# Shaping a minibinder against a carboxymuconolactone decarboxylase-like protein

The target, a carboxymuconolactone decarboxylase-like domain-containing protein from Burkholderiales: MKSDRYHAGISRLREIYGVVGENVIANLEEIAPDFAKYVAESFGDVYLREGLDLRARELSVVTALATLGSATPQLKVHLHGALSVGCTREEIVEIFMQLAFYAGVPVALNVLFAAKEVFRECDAVSQKATLDR

The starting minibinder, 94 residues long: SEFDRAVDEVFRRFYRVMEEFLREEGIPPRSAELRRAFRRVLEEYDFERMSDRELKDAFARMLIRVYGEEAMRYPAFFMELARYIVRLVRRIFR

Co-folded model of the target and the binder:
Amino acid sequence: MKSDRYHAGISRLREIYGVVGENVIANLEEIAPDFAKYVAESFGDVYLREGLDLRARELSVVTALATLGSATPQLKVHLHGALSVGCTREEIVEIFMQLAFYAGVPVALNVLFAAKEVFRECDAVSQKATLDR
Amino acid sequence: SEFDRAVDEVFRRFYRVMEEFLREEGIPPRSAELRRAFRRVLEEYDFERMSDRELKDAFARMLIRVYGEEAMRYPAFFMELARYIVRLVRRIFR
Repeated sequence: MKSDRYHAGISRLREIYGVVGENVIANLEEIAPDFAKYVAESFGDVYLREGLDLRARELSVVTALATLGSATPQLKVHLHGALSVGCTREEIVEIFMQLAFYAGVPVALNVLFAAKEVFRECDAVSQKATLDR
Repeated sequence: SEFDRAVDEVFRRFYRVMEEFLREEGIPPRSAELRRAFRRVLEEYDFERMSDRELKDAFARMLIRVYGEEAMRYPAFFMELARYIVRLVRRIFR
């Protein structure tokens, strides 16, 4: 049986990243069930705290993932999450430009282009949905 | 039937958005599989009583089931598409 902490963590993951985020935990359960439990519970333990709002948390995590330089699937999930919690495209672009001073221009370019991909994904649906009214 | 016509209308509308995106990204279509999965969600869930968030999550799970790896490569597209499907269902099954 899953704990209250586990359910709180999954609910917060779904709130930010949607079912895509929940699916990461489900896939992890297939190979490392105790670690999947740890990740879900620990996520809730941190992300339910009020000391930093979700916008700031997501800007921080996309910056951390960008600096690591190779987590493109996870980066795109968190870019989606950042938009979902109210970060603007402009804010994302600004923080990645800023990143060049600390992680180098090649890292910043890679993540700016990842952000461009995410923005195009959103536009592919929302622009067509609006015209379909 | 009225239900069948509404299912077909919703599917046609969201699949057009999806087909355009899939073509641009070079991903083969899975239209027959997706249509069956979409119909199944509408048959298996009491969608008229579900919240928009619950229904969005059901469609998001459907999309992930059919498109697995592609959903992980294009998370914003598939999550936004799930939201669009909910709006279509609410409008057309009204």

The site is mostly helical. Binder helix 3 lies against target R14, V19 and E22. Helix 5 begins near target V20, H80 and E121 and runs past V125, while helix 1 faces the target's positively charged R120 and K128.

All structures and binding changes here come from computer prediction, not measurement. Each design adds mutations to the best binder so far, called the parent sequence, and is compared with it.

## Helices 1 and 3

Do F21Y in helix 1 and I64N in helix 3 favour binding or disfavour it?

Result: They are predicted to disfavour it, so the parent sequence stays. Binder F21 rests against target E121 and A124, but tyrosine keeps only A124. Binder I64 covers target V19, V20 and N23, whereas asparagine just grazes N23. A polar amide is probably a poor partner for those valines, though either mutation could be responsible.

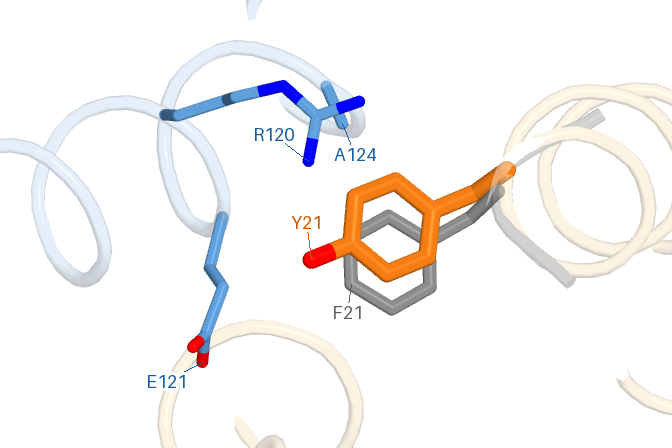
F21Y beside target R120, E121 and A124, with the old side chain gray, the new one orange and target residues blue. These views use one predicted model apiece and draw its polar contacts as dashes; a bond that most other predictions lack is treated as absent in the text.

Do E24Y in helix 1 and D57W in helix 3 leave the binder better or worse than the parent sequence?

Result: Far worse, by prediction, and both are dropped. Tyrosine leans on target R120, which the glutamate hardly reaches, and tryptophan meets target R14 and V19 just as the aspartate does. These contacts do not explain the decline, although removing negative charge near target arginines may contribute.

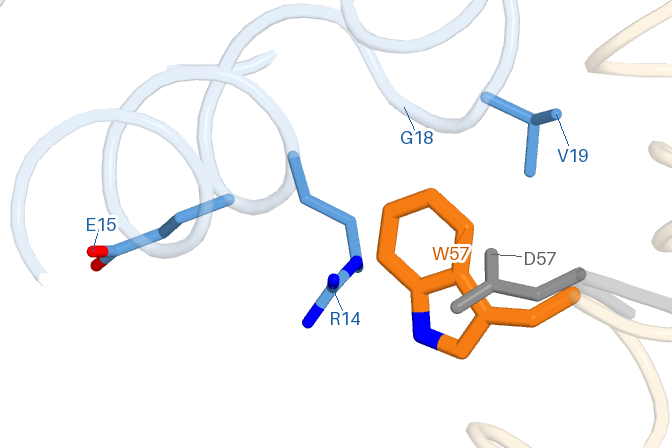
D57W beside target R14, E15, G18 and V19.

## The start of helix 5 and its surroundings

Which bin takes E25K in helix 1 with A76K in helix 5: stronger binder, weaker binder or no change?

Result: A much weaker predicted binder, which is discarded. In the parent sequence, E25 forms a salt bridge with target R120, and A76 nestles against target H80 and E121. The mutant cannot be placed reliably, so its contacts are unknown. Charge repulsion at 25 and crowding at 76 are both plausible.

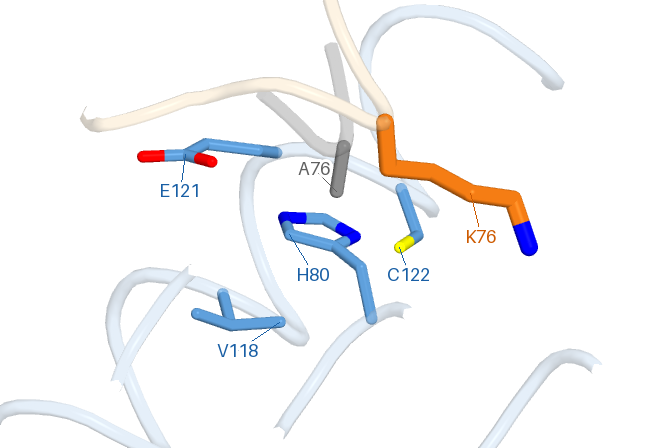
A76K with target H80, V118, E121 and C122.

Is the design with F77L and L81Y, both in helix 5, worse at binding than the parent sequence?

Result: Yes, far worse in the model, and it is set aside. Binder F77 spans target E121, A124 and V125, while leucine reaches only E121. Tyrosine at 81 sits closer against target V125, but binder F21 loses its contacts and E25 its salt bridge. The phenylalanine ring may help seat both helices.

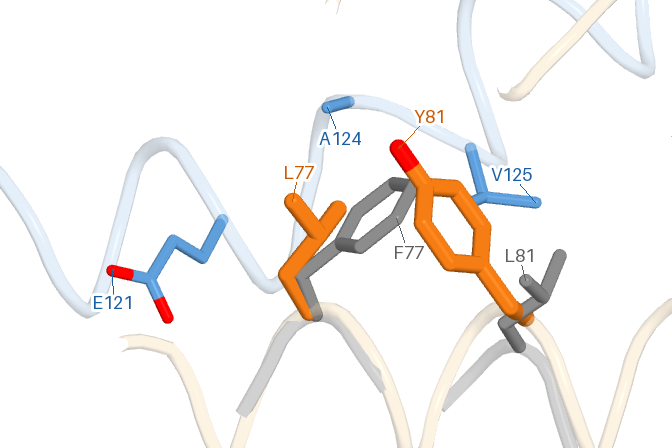
F77L and L81Y beside target E121, A124 and V125.

True or false: with A60G in helix 3 and A71V in helix 4, the binder no longer binds as well as the parent sequence?

Result: False; it is predicted to bind better, and it becomes the parent sequence. Glycine gives up most of alanine's contact with target V19, and valine at 71 newly brushes target V20. Binder M79 now reaches V19, although I64 loses V20 and F21 loses target A124. Removing a methyl group may let the surfaces settle differently, but neither mutation can be credited alone.

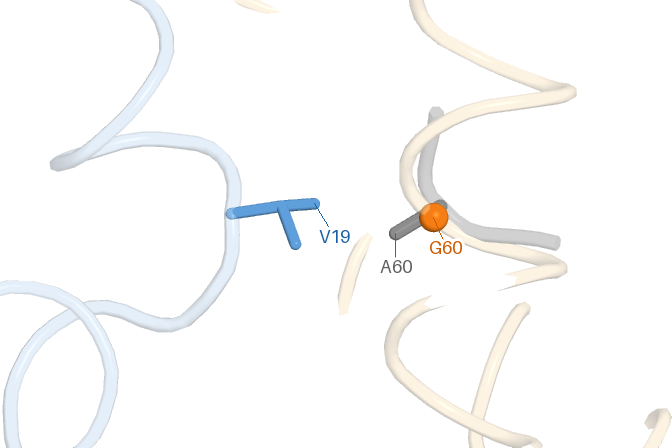
A60G beside target V19.

How is binding affected by A76H and M79I in helix 5?

Result: Very negatively, the model predicts, so neither is kept. Histidine adds a hydrogen bond to target H80 and reaches target L83, V118 and C122. Isoleucine keeps methionine's contacts with target V20 and H80 but loses V19, and binder E80 leaves target C122. The histidine's extra contacts may reflect crowding more than fit.

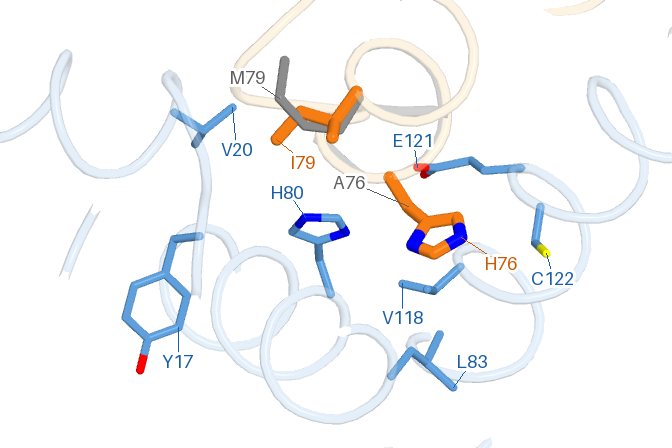
A76H and M79I among target Y17, V20, H80, L83, V118, E121 and C122.

Do R16G in helix 1 and A76F in helix 5 favour binding or disfavour it?

Result: They strongly disfavour predicted binding and are dropped. Position 16 has no lasting target contact before or after, though glycine can loosen a helix. Phenylalanine reaches target H80, L83 and C122 but gives up alanine's backbone hydrogen bond to target E121. Binder E80 and Y84 also lose contacts, suggesting that the ring displaces helix 5.

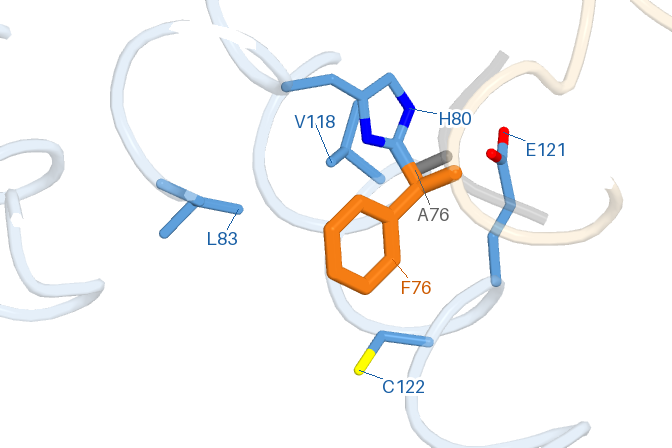
A76F among target H80, L83, V118, E121 and C122.

With D57V in helix 3 and P75Q in helix 5, is binding better or worse?

Result: Worse, as modelled; the parent sequence stands. Valine keeps target R14 but loses V19. Glutamine keeps proline's contacts with target V20 and V77 but loses target K76, as does the backbone of binder R73. Proline's rigid ring suits the start of a helix and may hold this corner in shape.

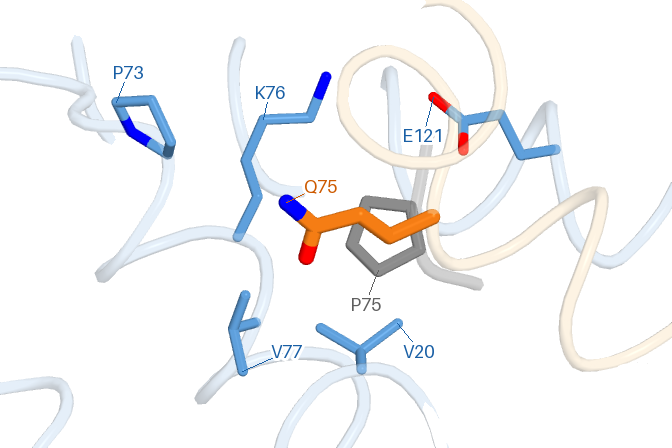
P75Q among target V20, P73, K76, V77 and E121.

Do R61L in helix 3 and P75Y in helix 5 make a stronger binder, a weaker one or no change?

Result: A weaker one, by prediction, so both are discarded. Leucine still meets target V19 and removes a positive charge near target R14, but forfeits the salt bridge with target E22. Tyrosine hydrogen-bonds to the backbone of target Y17 and reaches H80, yet also loses target K76. Proline's shape may matter more than added reach.

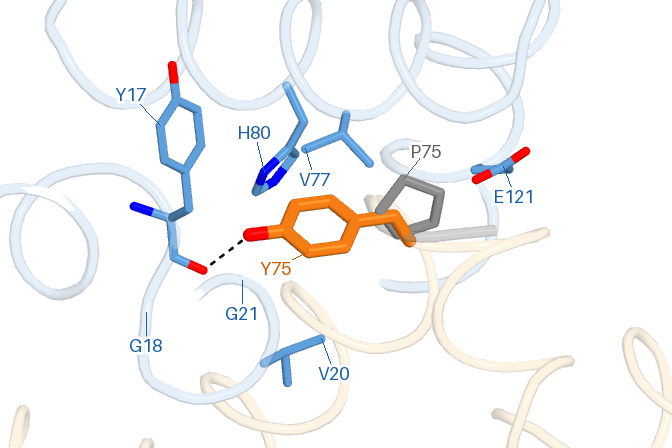
P75Y among target Y17, G18, V20, G21, V77, H80 and E121.

## Helix 3 and the margins of the interface

Is the design with L34V in helix 2 and K56A in helix 3 worse at binding than the parent sequence?

Result: No, it is predicted to be better, and it becomes the parent sequence. Neither position holds a steady target contact, before or after. Elsewhere, binder F21 gains target R120 and A124, and binder R53 hydrogen-bonds to the backbone of target R14. The effect appears indirect, perhaps a small shift in how the helices sit.

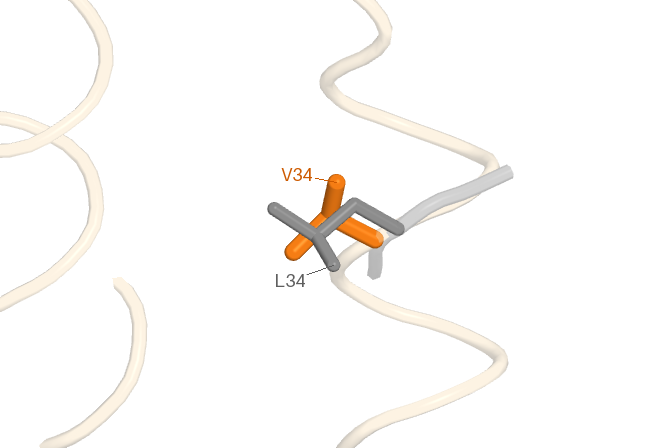
L34V, with no target residue close enough to draw.

True or false: D57M in helix 3 and L81M in helix 5 make the binder bind less well?

Result: False; predicted binding is about the same, and the parent sequence stays. Methionine at 57 extends the aspartate's reach from target R14 and V19 to G18 and E22, and methionine at 81 settles against target V125. Binder R53 loses its backbone hydrogen bonds to the target, so gains and losses may cancel. An acid at 57 seems dispensable.

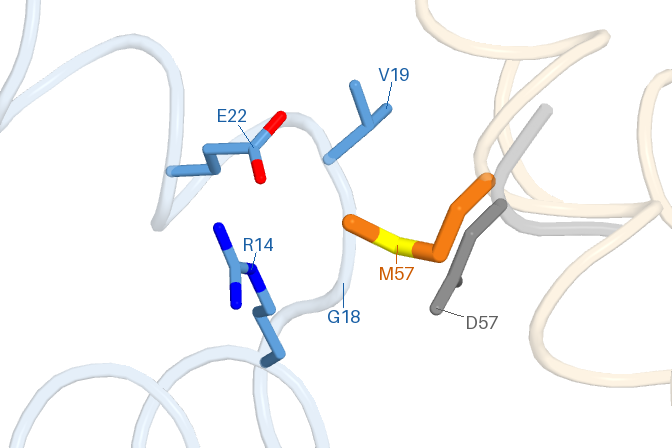
D57M beside target R14, G18, V19 and E22.

How is binding affected by Y45H and E48R, in the loop before helix 3?

Result: It isn't, really, according to the model, and neither is kept. Old and new side chains alike lack steady target contacts, which may be why even a charge reversal passes. Binder R53 loses its hydrogen bond to the backbone of target E15 at no evident cost.

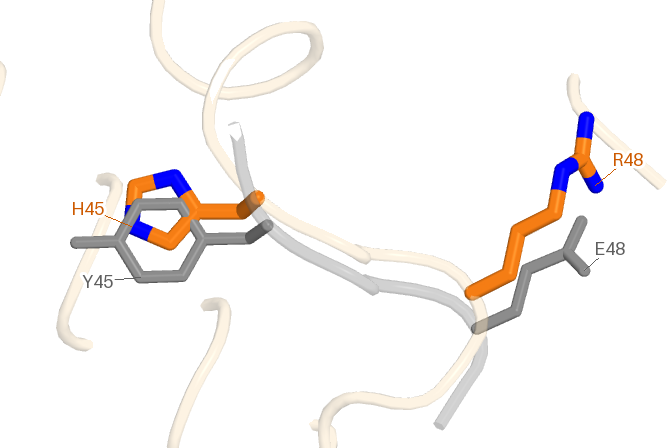
Y45H and E48R, with no target residue close enough to draw.

Do E24K in helix 1 and R53K in helix 3 favour binding or disfavour it?

Result: Neither, the prediction suggests, so the parent sequence stays. Lysine at 24 abandons the salt bridge that E24 by now makes with target R120. Lysine at 53 only skims target R14 and E15, whose backbone the arginine hydrogen-bonds. These polar links seem to add little, perhaps because water competes for them.

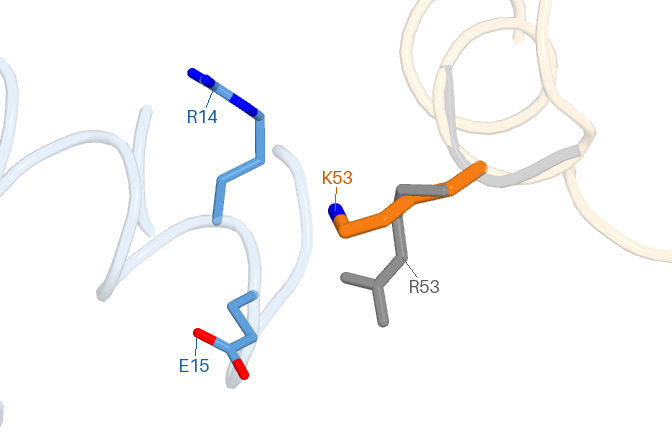
R53K beside target R14 and E15.

Do D57V and G60M, both in helix 3, leave binding better or worse?

Result: Far worse, as computed, and both are dropped. Valine keeps target V19 but loses R14, and methionine presses against V19 where glycine scarcely reaches it. Binder R53 loses its hold on target R14 and E15. A long side chain at 60 may prop the helix away, though D57V also appears in an earlier design predicted to be weaker.

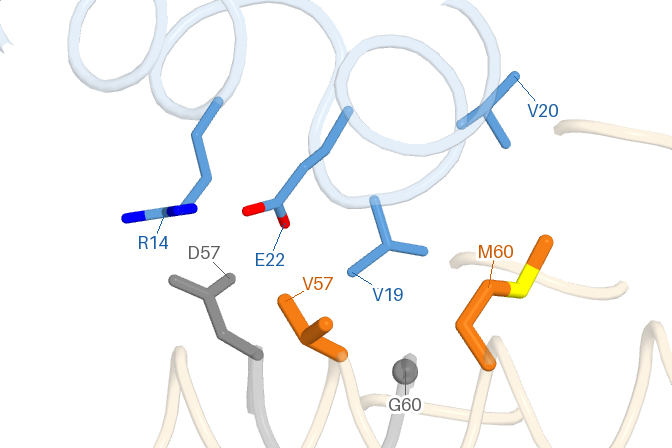
D57V and G60M beside target R14, V19, V20 and E22.

## Helix 5 and the charged rim

Which bin takes A76P and R91I in helix 5: stronger binder, weaker binder or no change?

Result: No predicted change, so neither is carried forward. Proline keeps alanine's contacts with target H80 and E121 and adds V118, although it lacks the backbone NH to hydrogen-bond to E121. Position 91 has no steady target contact either way. Compactness at 76 seems to count for more than that bond.

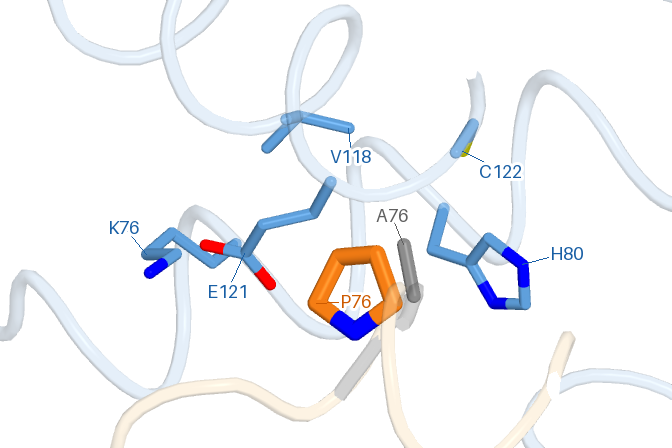
A76P among target K76, H80, V118, E121 and C122.

Is the design with F77Y and Y84F in helix 5 worse at binding than the parent sequence?

Result: Yes, far worse by prediction, and it is discarded. Both rings keep their neighbours: target E121, A124 and V125 for position 77, and V125 and A129 for 84. However, the backbones of binder residues 76 and 77 lose their hydrogen bonds to target E121, and binder F21 loses its contacts with target R120 and A124. The added hydroxyl at 77 may disturb a close fit, though removing the one at 84 could also matter.

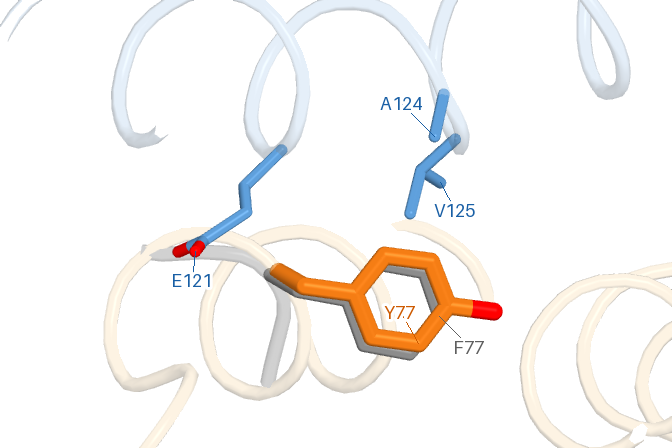
F77Y beside target E121, A124 and V125.

True or false: A76L and R83Y in helix 5 make the binder bind less well?

Result: True; modelled binding is much weaker, and the parent sequence stays. Leucine reaches target H80, V118 and C122 but loses E121 altogether. Tyrosine gives up arginine's faint contact with target H80 and S84. Lysine, histidine, phenylalanine and leucine at 76 all accompany large predicted losses, which points to limited room, even though each comes with another mutation.

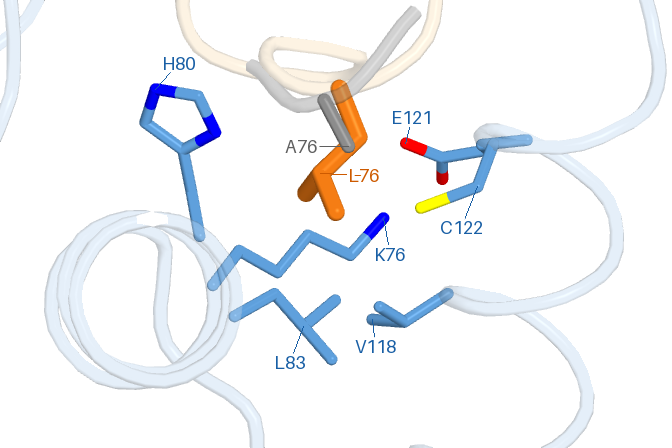
A76L among target K76, H80, L83, V118, E121 and C122.

How is binding affected by E20Q and E25D in helix 1?

Result: Hardly at all in the prediction, and neither is kept. Glutamine trades the salt bridge with target K128 for a hydrogen bond, while the shorter aspartate preserves the bridge with target R120. This rim seems to accept substitutions that retain a polar partner.

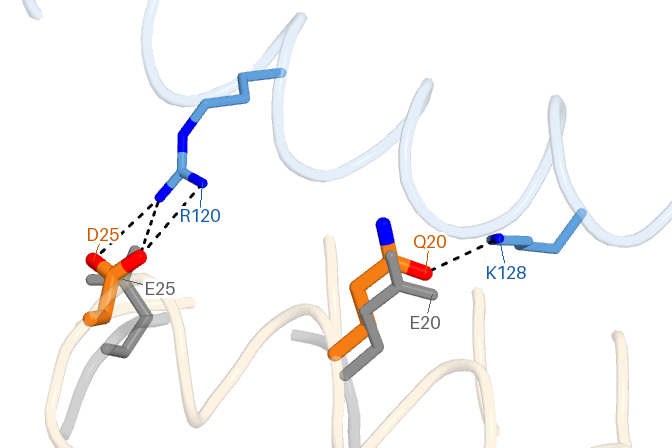
E20Q and E25D beside target R120 and K128.

Do R61L in helix 3 and Y74R in the loop before helix 5 favour binding or disfavour it?

Result: Neither, it seems; predicted binding is comparable, and the parent sequence stays. Leucine again keeps target V19 while shedding both the bridge to target E22 and the like charge near R14. Arginine at 74 lies against target E121, as tyrosine does. This makes P75Y the likelier cause of the earlier loss with R61L, although the parent sequences differ.

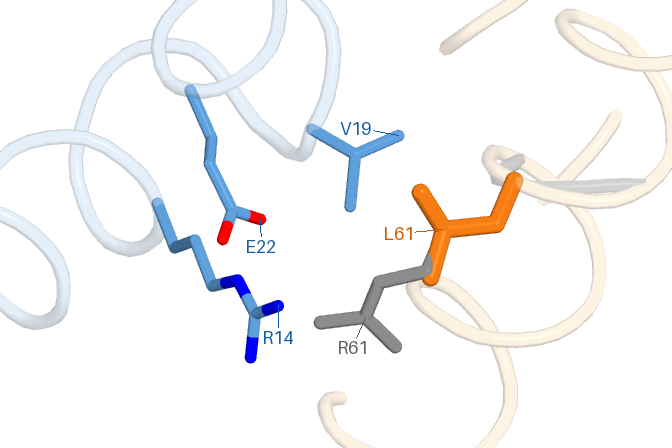
R61L beside target R14, V19 and E22.

## What this target wants

The best design carries L34V, K56A, A60G and A71V, and is predicted to bind better than the start, with a confidently modelled interface: SEFDRAVDEVFRRFYRVMEEFLREEGIPPRSAEVRRAFRRVLEEYDFERMSDRELADAFGRMLIRVYGEEVMRYPAFFMELARYIVRLVRRIFR

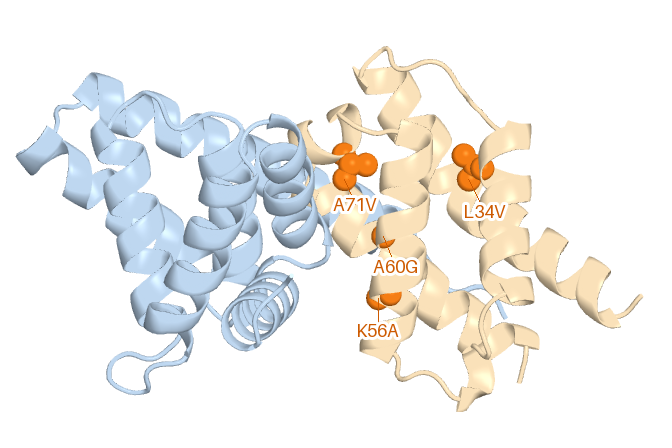
The final complex, with the target pale blue, the binder pale orange and side chains that differ from the start as orange spheres.

Because the mutations come in pairs, preferences at single positions are inferences. The predictions favour keeping the start of binder helix 5 intact: proline at 75 against target V20, K76 and V77, compact alanine or proline at 76 beside target H80 and E121, and phenylalanine at 77 across target E121, A124 and V125. They also favour leaving binder F21 and Y84 along that same target helix.

Around target V19 and V20, the predictions favour hydrophobic binder residues such as I64, V71 and M79, with glycine at 60. At the rim, an acid at binder position 25 suits target R120, while positions 20, 24, 53, 61 and 74 look more forgiving. Changes outside the contact surface, as at 34 and 56, can also improve predicted binding.

The predictions argue against bulk at binder positions 60 and 76, replacing P75 or F77, valine or tryptophan at 57, and lysine at 25. They favour a close fit among the helices over larger side chains that simply touch more of the target.